Side-chain swaps in a minibinder against a Ras-GEF domain protein

The target is the N-terminal Ras-GEF domain-containing protein from Strongyloidea.

Target sequence: MVTSRTQDDEGSVIDDEFLFSLFIAHQWLVDSVQLLTQFTAALQEARNLSARTRLSLAVVYWIRRFPHHFDGQPQLCSLAVRFRALADDVPDETRQMIDVSNL

Starting binder, the first template: SLSLDEAFIILRNYFGFTPDMKVEIILHYSLEEFIEELEELREKVKNKGKKSKADEKAIEALKVIIDFFKKQKAKRDARRKAQ

Predicted structure:
């Protein structure tokens, strides 16, 4: 139980190339606010810490790799802050990386 | 030649993907599984009897997108081998 719940190896070393491909595909999603809203909905529906951590790491990847999506977008930044607050059981080192103050 | 952006817009409009489906892809698919899913979709459209102009555009868009994801897989595989 202790061994993997707070550090999801799949979530922490997840396929950077896959996430890159999906966030480059952002244009087919059309709207970043809708996407982050869906991440938040999935976070609230997730049944276990592994899923919640995986979602959080994807959002971390989005903010760190594509910060220009958040620059000058106060609604999106607000949603990222809300997402972080809702990820209250995700390990602190991951939670703290959900950080739009650097933008 | 169809750009990657144009291909994604065609794919979205043709299949009607929703935001929740995109999050499900992140949660439950590997890169390999997603490529396989796209290839299956392309084959299904190609195997329709009579194809509309929209069908032909979707086949082309799926080719562009599949090639993009395969290139990313090749980058990952090369990176992992070098490590």
């Amino acid at each position: 139980m202790v061994t993997s719940r707070t550090q999801d190896d799949e979530g922490s070393v997840i396929d950077d190339e896959f996430l890159f491909s999906l966030f480059i595909a952002h244009q087919w999603l059309v709207d970043s606010v809708q996407l982050l809203t869906q991440f938040t909905a999935a976070l609230q529906e997730a049944r276990n810490l592994s899923a919640r951590t995986r979602l959080s790491l994807a959002v971390v990847y989005w903010i760190r790799r594509f910060p220009h999506h958040f620059d000058g977008q106060p609604q999106l930044c607000s949603l990222a802050v809300r997402f972080r607050a809702l990820a209250d059981d995700v390990p602190d080192e991951t939670r703290q990386m959900i950080d739009v103050s650097n933008l | 030649s169809l750009s990657l952006d144009e291909a994604f817009i065609i794919l979205r409009n043709y299949f009607g993907f929703t935001p929740d489906m995109k999050v499900e892809i992140i949660l439950h698919y590997s890169l390999e599984e997603f490529i396989e899913e796209l290839e299956e979709l392309r084959e299904k459209v190609k195997n329709k009897g009579k194809k509309s102009k929209a069908d032909e555009k979707a086949i082309e868009a799926l080719k562009v997108i599949i090639d993009f994801f395969k290139k990313q897989k090749a980058k990952r595989d090369a990176r992992r081998k070098a490590q």

All structures and effects on binding are computed by a model rather than measured.

What happens on swapping Ile25 to Leu in the binder's second helix? The mutant is less likely to bind, by the model. Leucine keeps the size and greasiness of isoleucine but branches farther from the backbone. Neither version is placed reliably on the target, so contacts cannot explain the difference, and Ile25 stays.

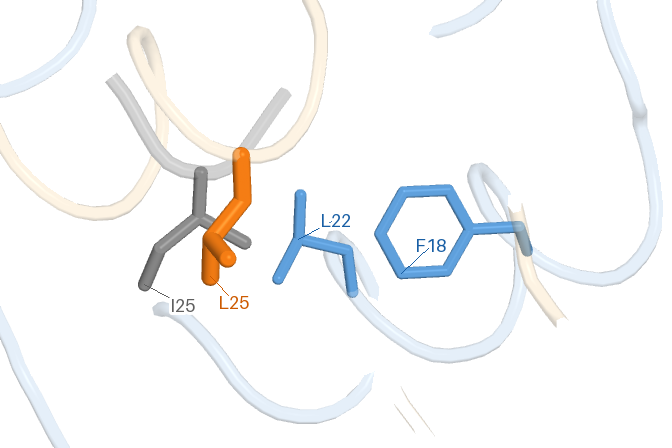
Binder Ile25 (gray) to Leu (orange), with target Phe18 and Leu22 in blue. Dashes in these pictures mark polar contacts in a single prediction; the discussion ignores those that don't recur across predictions.

How does the binder fare with Asp5 to Pro in helix 1, Phe17 to Asn in a loop and Arg79 to Lys in helix 4? Predicted affinity is lower, and the template stands. Docking is uncertain before and after. Proline can disturb a helix and asparagine gives up an aromatic surface, but no one swap can be blamed.

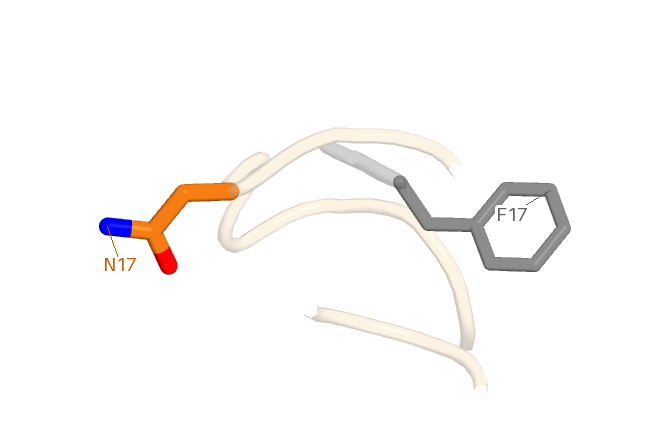
Phe17 to Asn, with the old binder laid onto the new pose and no target residue near enough to draw.

What does Ile26 to Gln do in the binder's second helix? It is predicted to be deleterious and is dropped. A polar amide may be a poor substitute for a hydrophobic side chain here, though there is no trustworthy complex to confirm that.

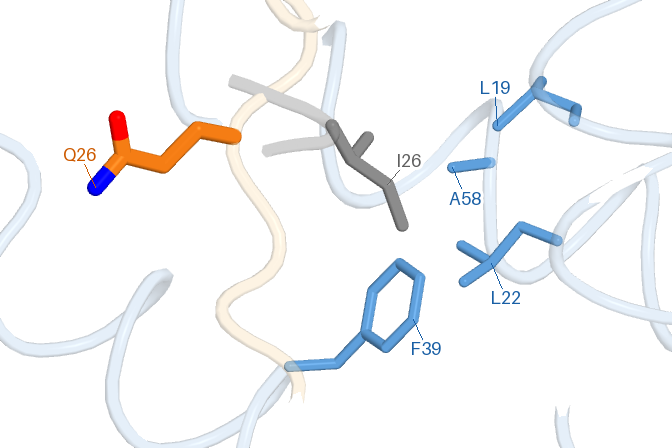
Ile26 to Gln, with target Leu19, Leu22, Phe39 and Ala58.

And Arg76 to His, in the binder's fourth helix? This lowers predicted affinity, so arginine remains. A long, positive side chain becomes a shorter, mostly neutral ring, but neither has dependable contacts to compare.

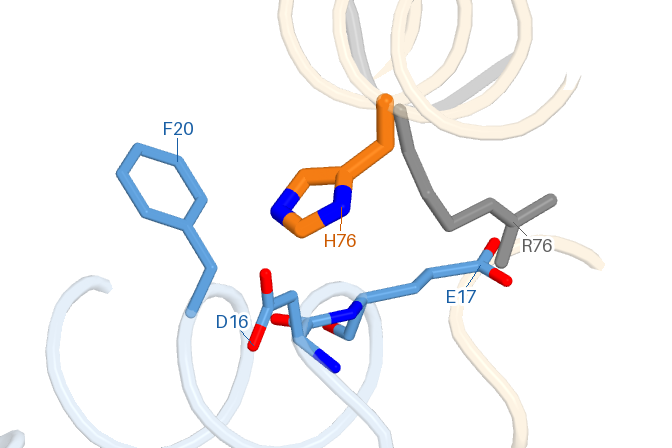
Arg76 to His near target Asp16, Glu17 and Phe20, with the old binder overlaid on the new pose.

Suppose the swap is Asp20 to Pro, early in the binder's second helix? By the model, binding becomes less likely, and the template is unchanged. Proline removes a negative charge and constrains the backbone. With both placements uncertain, the cause stays open.

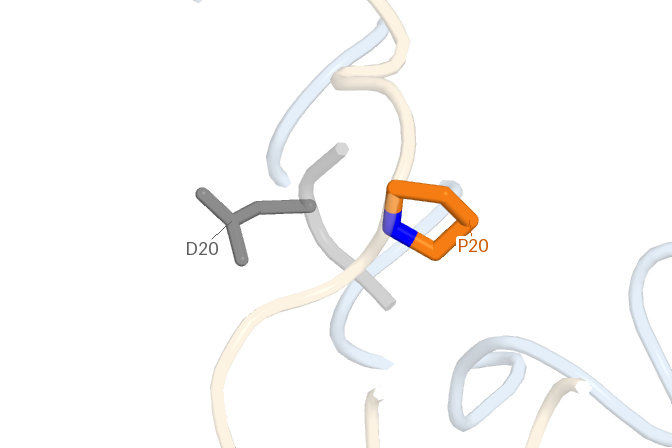
Asp20 to Pro, with the old binder superimposed on the new pose and no target residue in drawing range.

What comes of Gln72 to Tyr in the binder's fourth helix? The swap is predicted to be deleterious and is set aside. Adding a large aromatic ring leaves the binder still without a definite seat on the target.

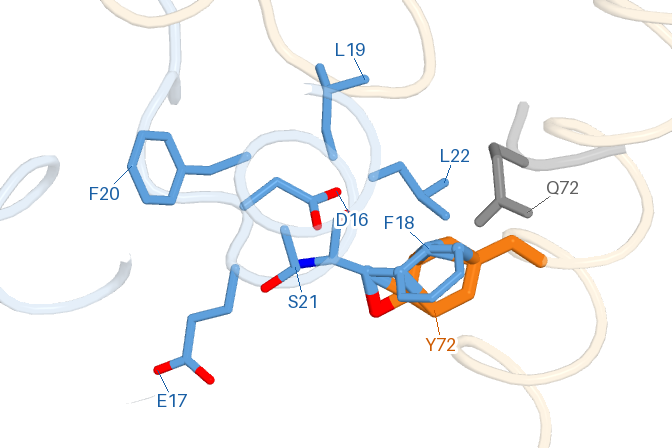
Gln72 to Tyr, with the target stretch from Asp16 to Leu22.

How about Tyr29 to Met, in the loop after the binder's second helix? Predicted affinity falls below the template's, so tyrosine stays. A flexible thioether replaces a rigid ring and its hydroxyl, but the docking is too doubtful to show which difference matters.

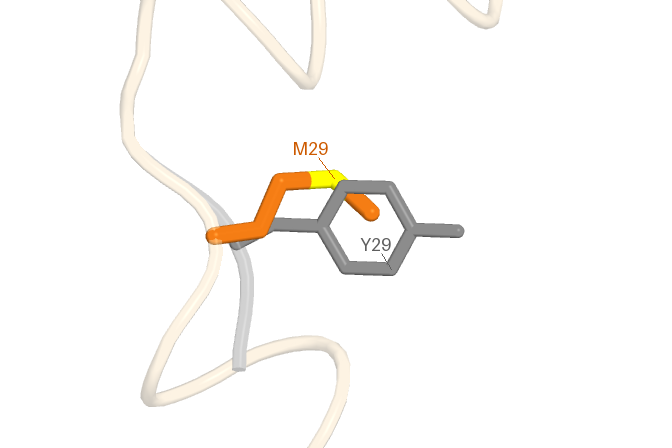
Tyr29 to Met, with the old binder laid onto the new pose and no target residue close enough to show.

Back at binder position 72, what does Gln72 to Leu give? It gives a mutant that the model finds less likely to bind, again without reliable contacts. Both an aromatic and an aliphatic replacement trail glutamine, which suggests that extra hydrophobicity here does not help this template.

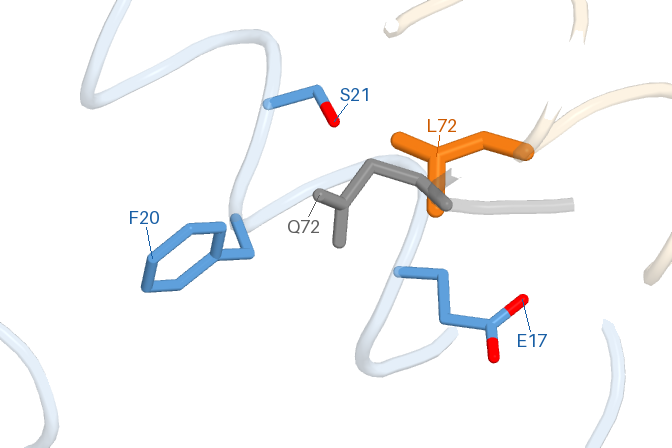
Gln72 to Leu, with target Glu17, Phe20 and Ser21.

What is the effect of Arg12 to Pro in the binder's first helix? The predicted effect is deleterious, and Arg12 is retained. Proline lacks the backbone hydrogen that helical hydrogen bonding needs, so a distorted helix is plausible, although the unsettled complexes cannot establish it.

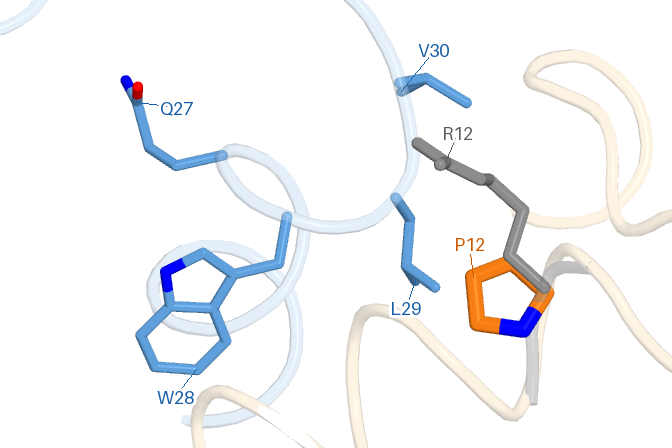
Arg12 to Pro, with target Gln27, Trp28, Leu29 and Val30.

Where does Ser30 to Phe, in a binder loop, leave the design? Its predicted affinity is lower, so the starting sequence remains the template. A bulky ring might strain a turn that suits small, polar serine, but no credible contacts are available to explain the result.

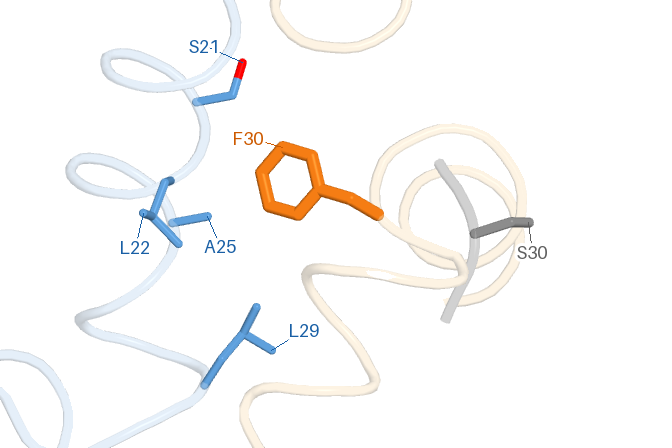
Ser30 to Phe near target Ser21, Leu22, Ala25 and Leu29, with the old binder overlaid on the new pose.

What about Asp20 to Lys in the binder's second helix? This mutant is far more likely to bind, by the model, and becomes the template. The aspartate version has no well-defined position on the target, whereas this one docks confidently, with Lys20 lying against target Gln38. Glutamine is uncharged, so this is no salt bridge. Proline also removes the acid without helping, which suggests that lysine's long aliphatic stem, positive charge or comfort in a helix contributes. The contact alone may not explain so large a gain.

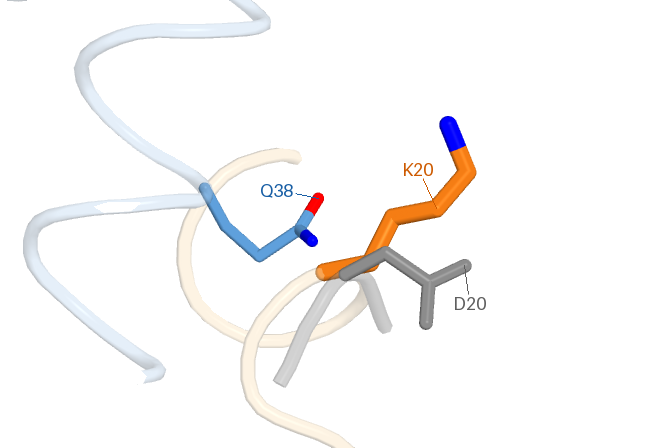
Asp20 to Lys, with target Gln38.

With Lys20 in place, what does Glu36 to Gln do in the binder's third helix? It is predicted to be neutral, and Glu36 stays. Neither side chain keeps up any contact with the target, which probably explains why the charge matters little.

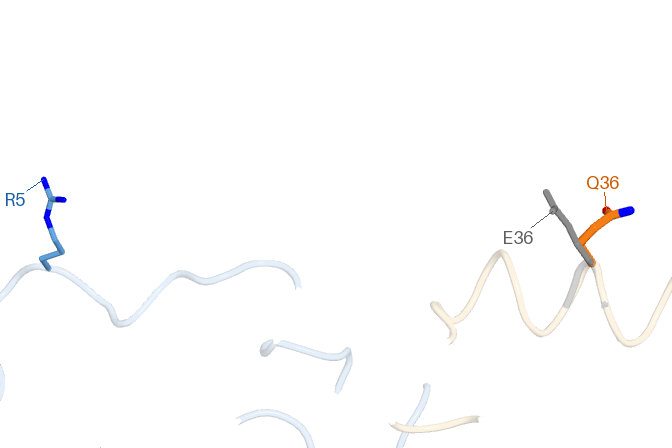
Glu36 to Gln, with target Arg5.

How does the binder respond to Phe8 to Leu in helix 1, together with Pro19 to Ala and Lys22 to Phe in helix 2? Predicted affinity is much higher, and all three swaps enter the template. Binder Lys22 touches target Leu35 and hydrogen-bonds to the backbone of target Leu22. Phenylalanine gives up that bond but nestles among target Leu22, Phe23, His26 and Leu35, a largely nonpolar site that plausibly suits a ring better than a charge.

Binder Leu8 keeps the old contacts with target Ala25 and Leu29 and adds Trp28. Binder Ala19 holds on to target Gln34, Leu35 and Gln38 but lacks proline's contact with Val30. Elsewhere, binder Ile26 parts from target Leu19, and binder Phe68 from target Phe20. The new ring is a tempting explanation, but the gain can only be credited to the three swaps together.

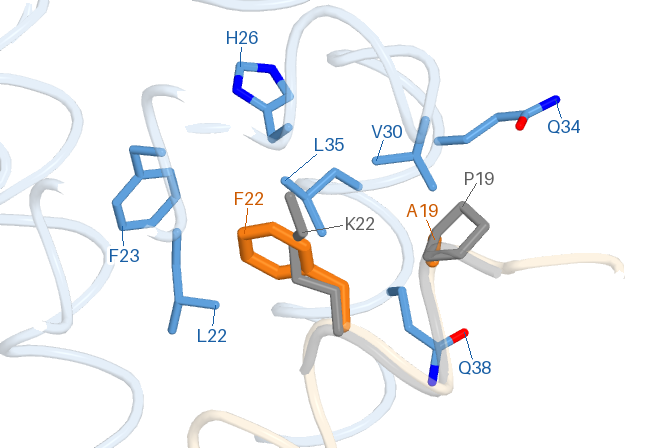
Lys22 to Phe and Pro19 to Ala, with target Leu22, Phe23, His26, Val30, Gln34, Leu35 and Gln38.

What follows from Tyr29 to Phe in the loop after the binder's second helix? By the model, binding is about as likely as before, so the template keeps tyrosine. Either ring rests on target Phe18, and the hydrogen bond to target Arg54 survives because it comes from the binder's backbone. The hydroxyl appears dispensable.

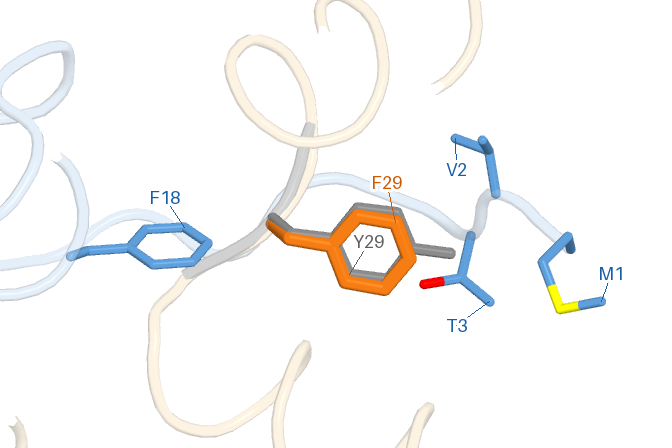
Tyr29 to Phe, with target Met1, Val2, Thr3 and Phe18.

How does Arg79 to Ala, in the binder's fourth helix, compare? Predicted affinity is essentially unchanged, and the swap is not carried forward. Arginine forms a salt bridge with target Glu17, while alanine has no lasting partner. The bridge seems to add little, as is common when water competes for surface charges.

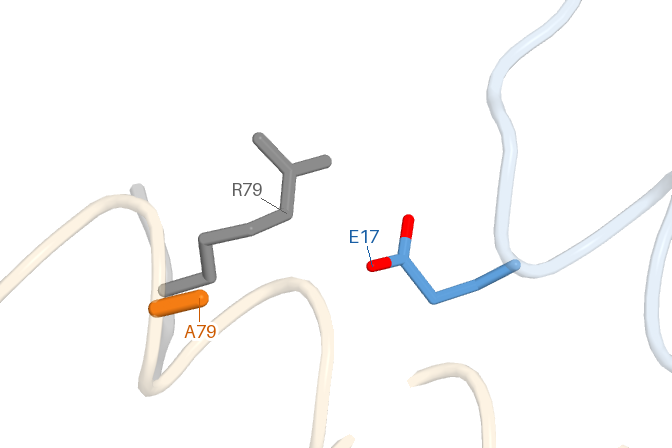
Arg79 to Ala, with target Glu17.

What happens with Phe34 to Val in the binder's third helix? The prediction is neutral, and Phe34 stays. Valine still reaches target Phe18. Binder Tyr29 loses its contacts with target Phe18 and Arg54, but binder Ile26 regains target Leu19, and binder Glu32 no longer sits near the like charge of target Asp15. These losses and gains may cancel.

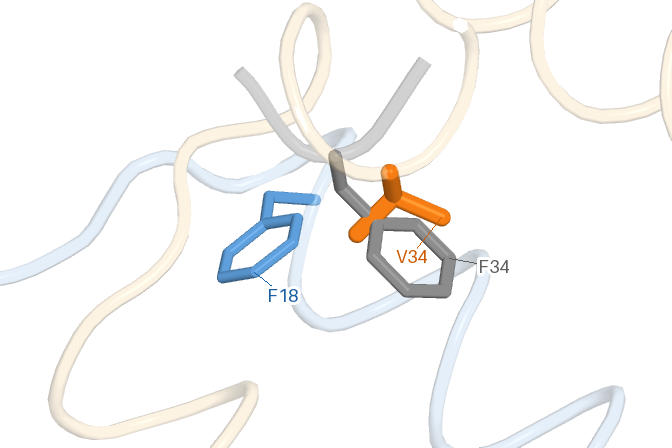
Phe34 to Val, with target Phe18.

What if the binder takes Ala19 to Leu in helix 2, Tyr29 to Glu in the following loop and Phe68 to Tyr in helix 4? The combination is predicted to be strongly deleterious and is discarded. In the template, Ala19 fits against target Gln34, Leu35 and Gln38, Tyr29 meets target Phe18 and Arg54, and Phe68 covers target Ser21 and Ile24. The mutant can no longer be placed with confidence. Leucine may crowd a tight spot, glutamate may suit the target's aromatic ring poorly, and the added hydroxyl may be costly to bury, but these effects cannot be separated.

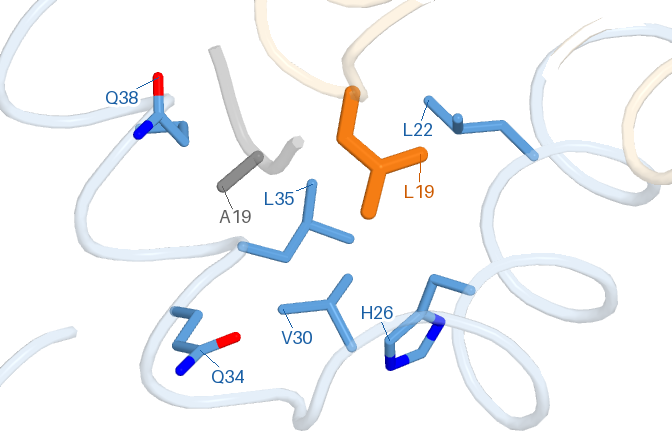
Ala19 to Leu, with target Leu22, His26, Val30, Gln34, Leu35 and Gln38.

And if the binder takes Phe22 to Val in helix 2, with Phe68 to Val and Arg76 to Met in helix 4? Predicted affinity is far lower, so the template holds. Binder Val22 retains target Phe23 and Leu35 but loses Leu22 and His26, while binder Val68 falls out of touch with target Ser21 and Ile24. Binder Met76 meets target Ile14 and Asp15, without arginine's salt bridge to Asp15 or its contact with Glu17.

The whole binder also shifts, separating its Phe17, Ile25 and Ile26 from target Val30, Leu22 and Phe23, respectively. Shrinking two rings probably leaves the interface underfilled, though the lost charge may share the blame.

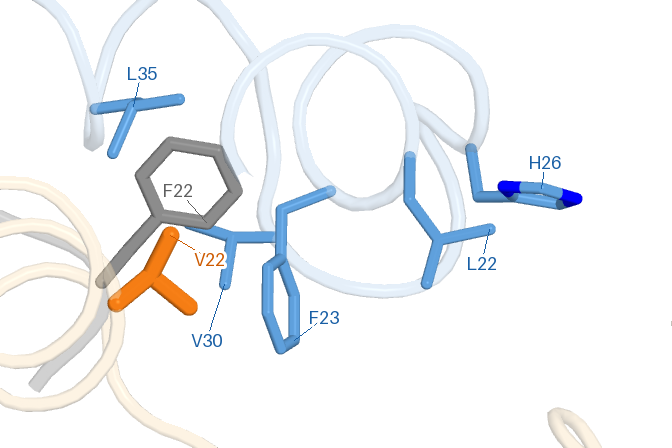
Phe22 to Val, with target Leu22, Phe23, His26, Val30 and Leu35.

What does Phe68 to Trp do on its own in the binder's fourth helix? It is predicted to be neutral, and phenylalanine remains. Both rings lean on target Ser21 and Ile24, although binder Gln72 loses touch with target Phe20 in the mutant. The site appears to accept a larger ring without rewarding it.

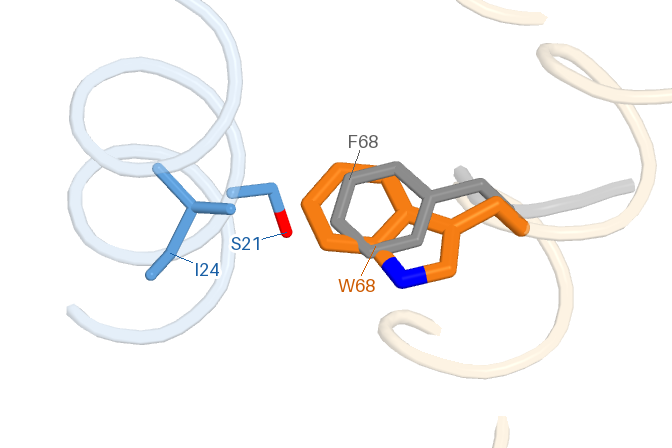
Phe68 to Trp, with target Ser21 and Ile24.

The best design of the series carries Phe8 to Leu, Pro19 to Ala, Asp20 to Lys and Lys22 to Phe. It has a confidently modelled interface and far higher predicted affinity than the start.

Its sequence: SLSLDEALIILRNYFGFTAKMFVEIILHYSLEEFIEELEELREKVKNKGKKSKADEKAIEALKVIIDFFKKQKAKRDARRKAQ

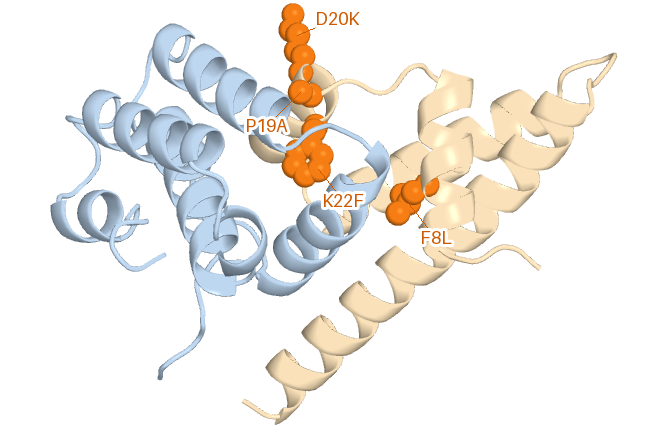
The whole final complex, with the target pale blue, the binder pale orange and the side chains that differ from the start as orange spheres.

The predictions favor a binder that covers this target's helices with a broad hydrophobic face. In the binder's second helix, Phe22, Val23, Ile25, Ile26 and Leu27 together meet target Leu22, Phe23, Leu35, Phe39 and Leu55. Lysine at binder position 20, beside target Gln38, has the clearest individual support. A small Ala19, an aromatic Phe22 and an aliphatic Leu8, which reaches target Trp28 and Leu29, are favored as a set.

Around that core, rings appear to suit binder position 29, where Tyr or Phe meets target Phe18, and position 68, where Phe or Trp meets target Ser21 and Ile24. Binder Arg76, Arg79 and Arg80 face the target's acidic Asp15 and Glu17, though Arg79 can be spared. The binder also tolerates Val at 34 and Gln at 36.

The predictions disfavor shrinking binder Phe22 and Phe68 while removing the charge at 76, and likewise combining a bulkier residue at 19 with an acid at 29 and tyrosine at 68. More tentatively, since the evidence comes from uncertain complexes, they argue against prolines at the binder's helical positions 12 and 20, a polar residue at 26, and leucine or tyrosine at 72.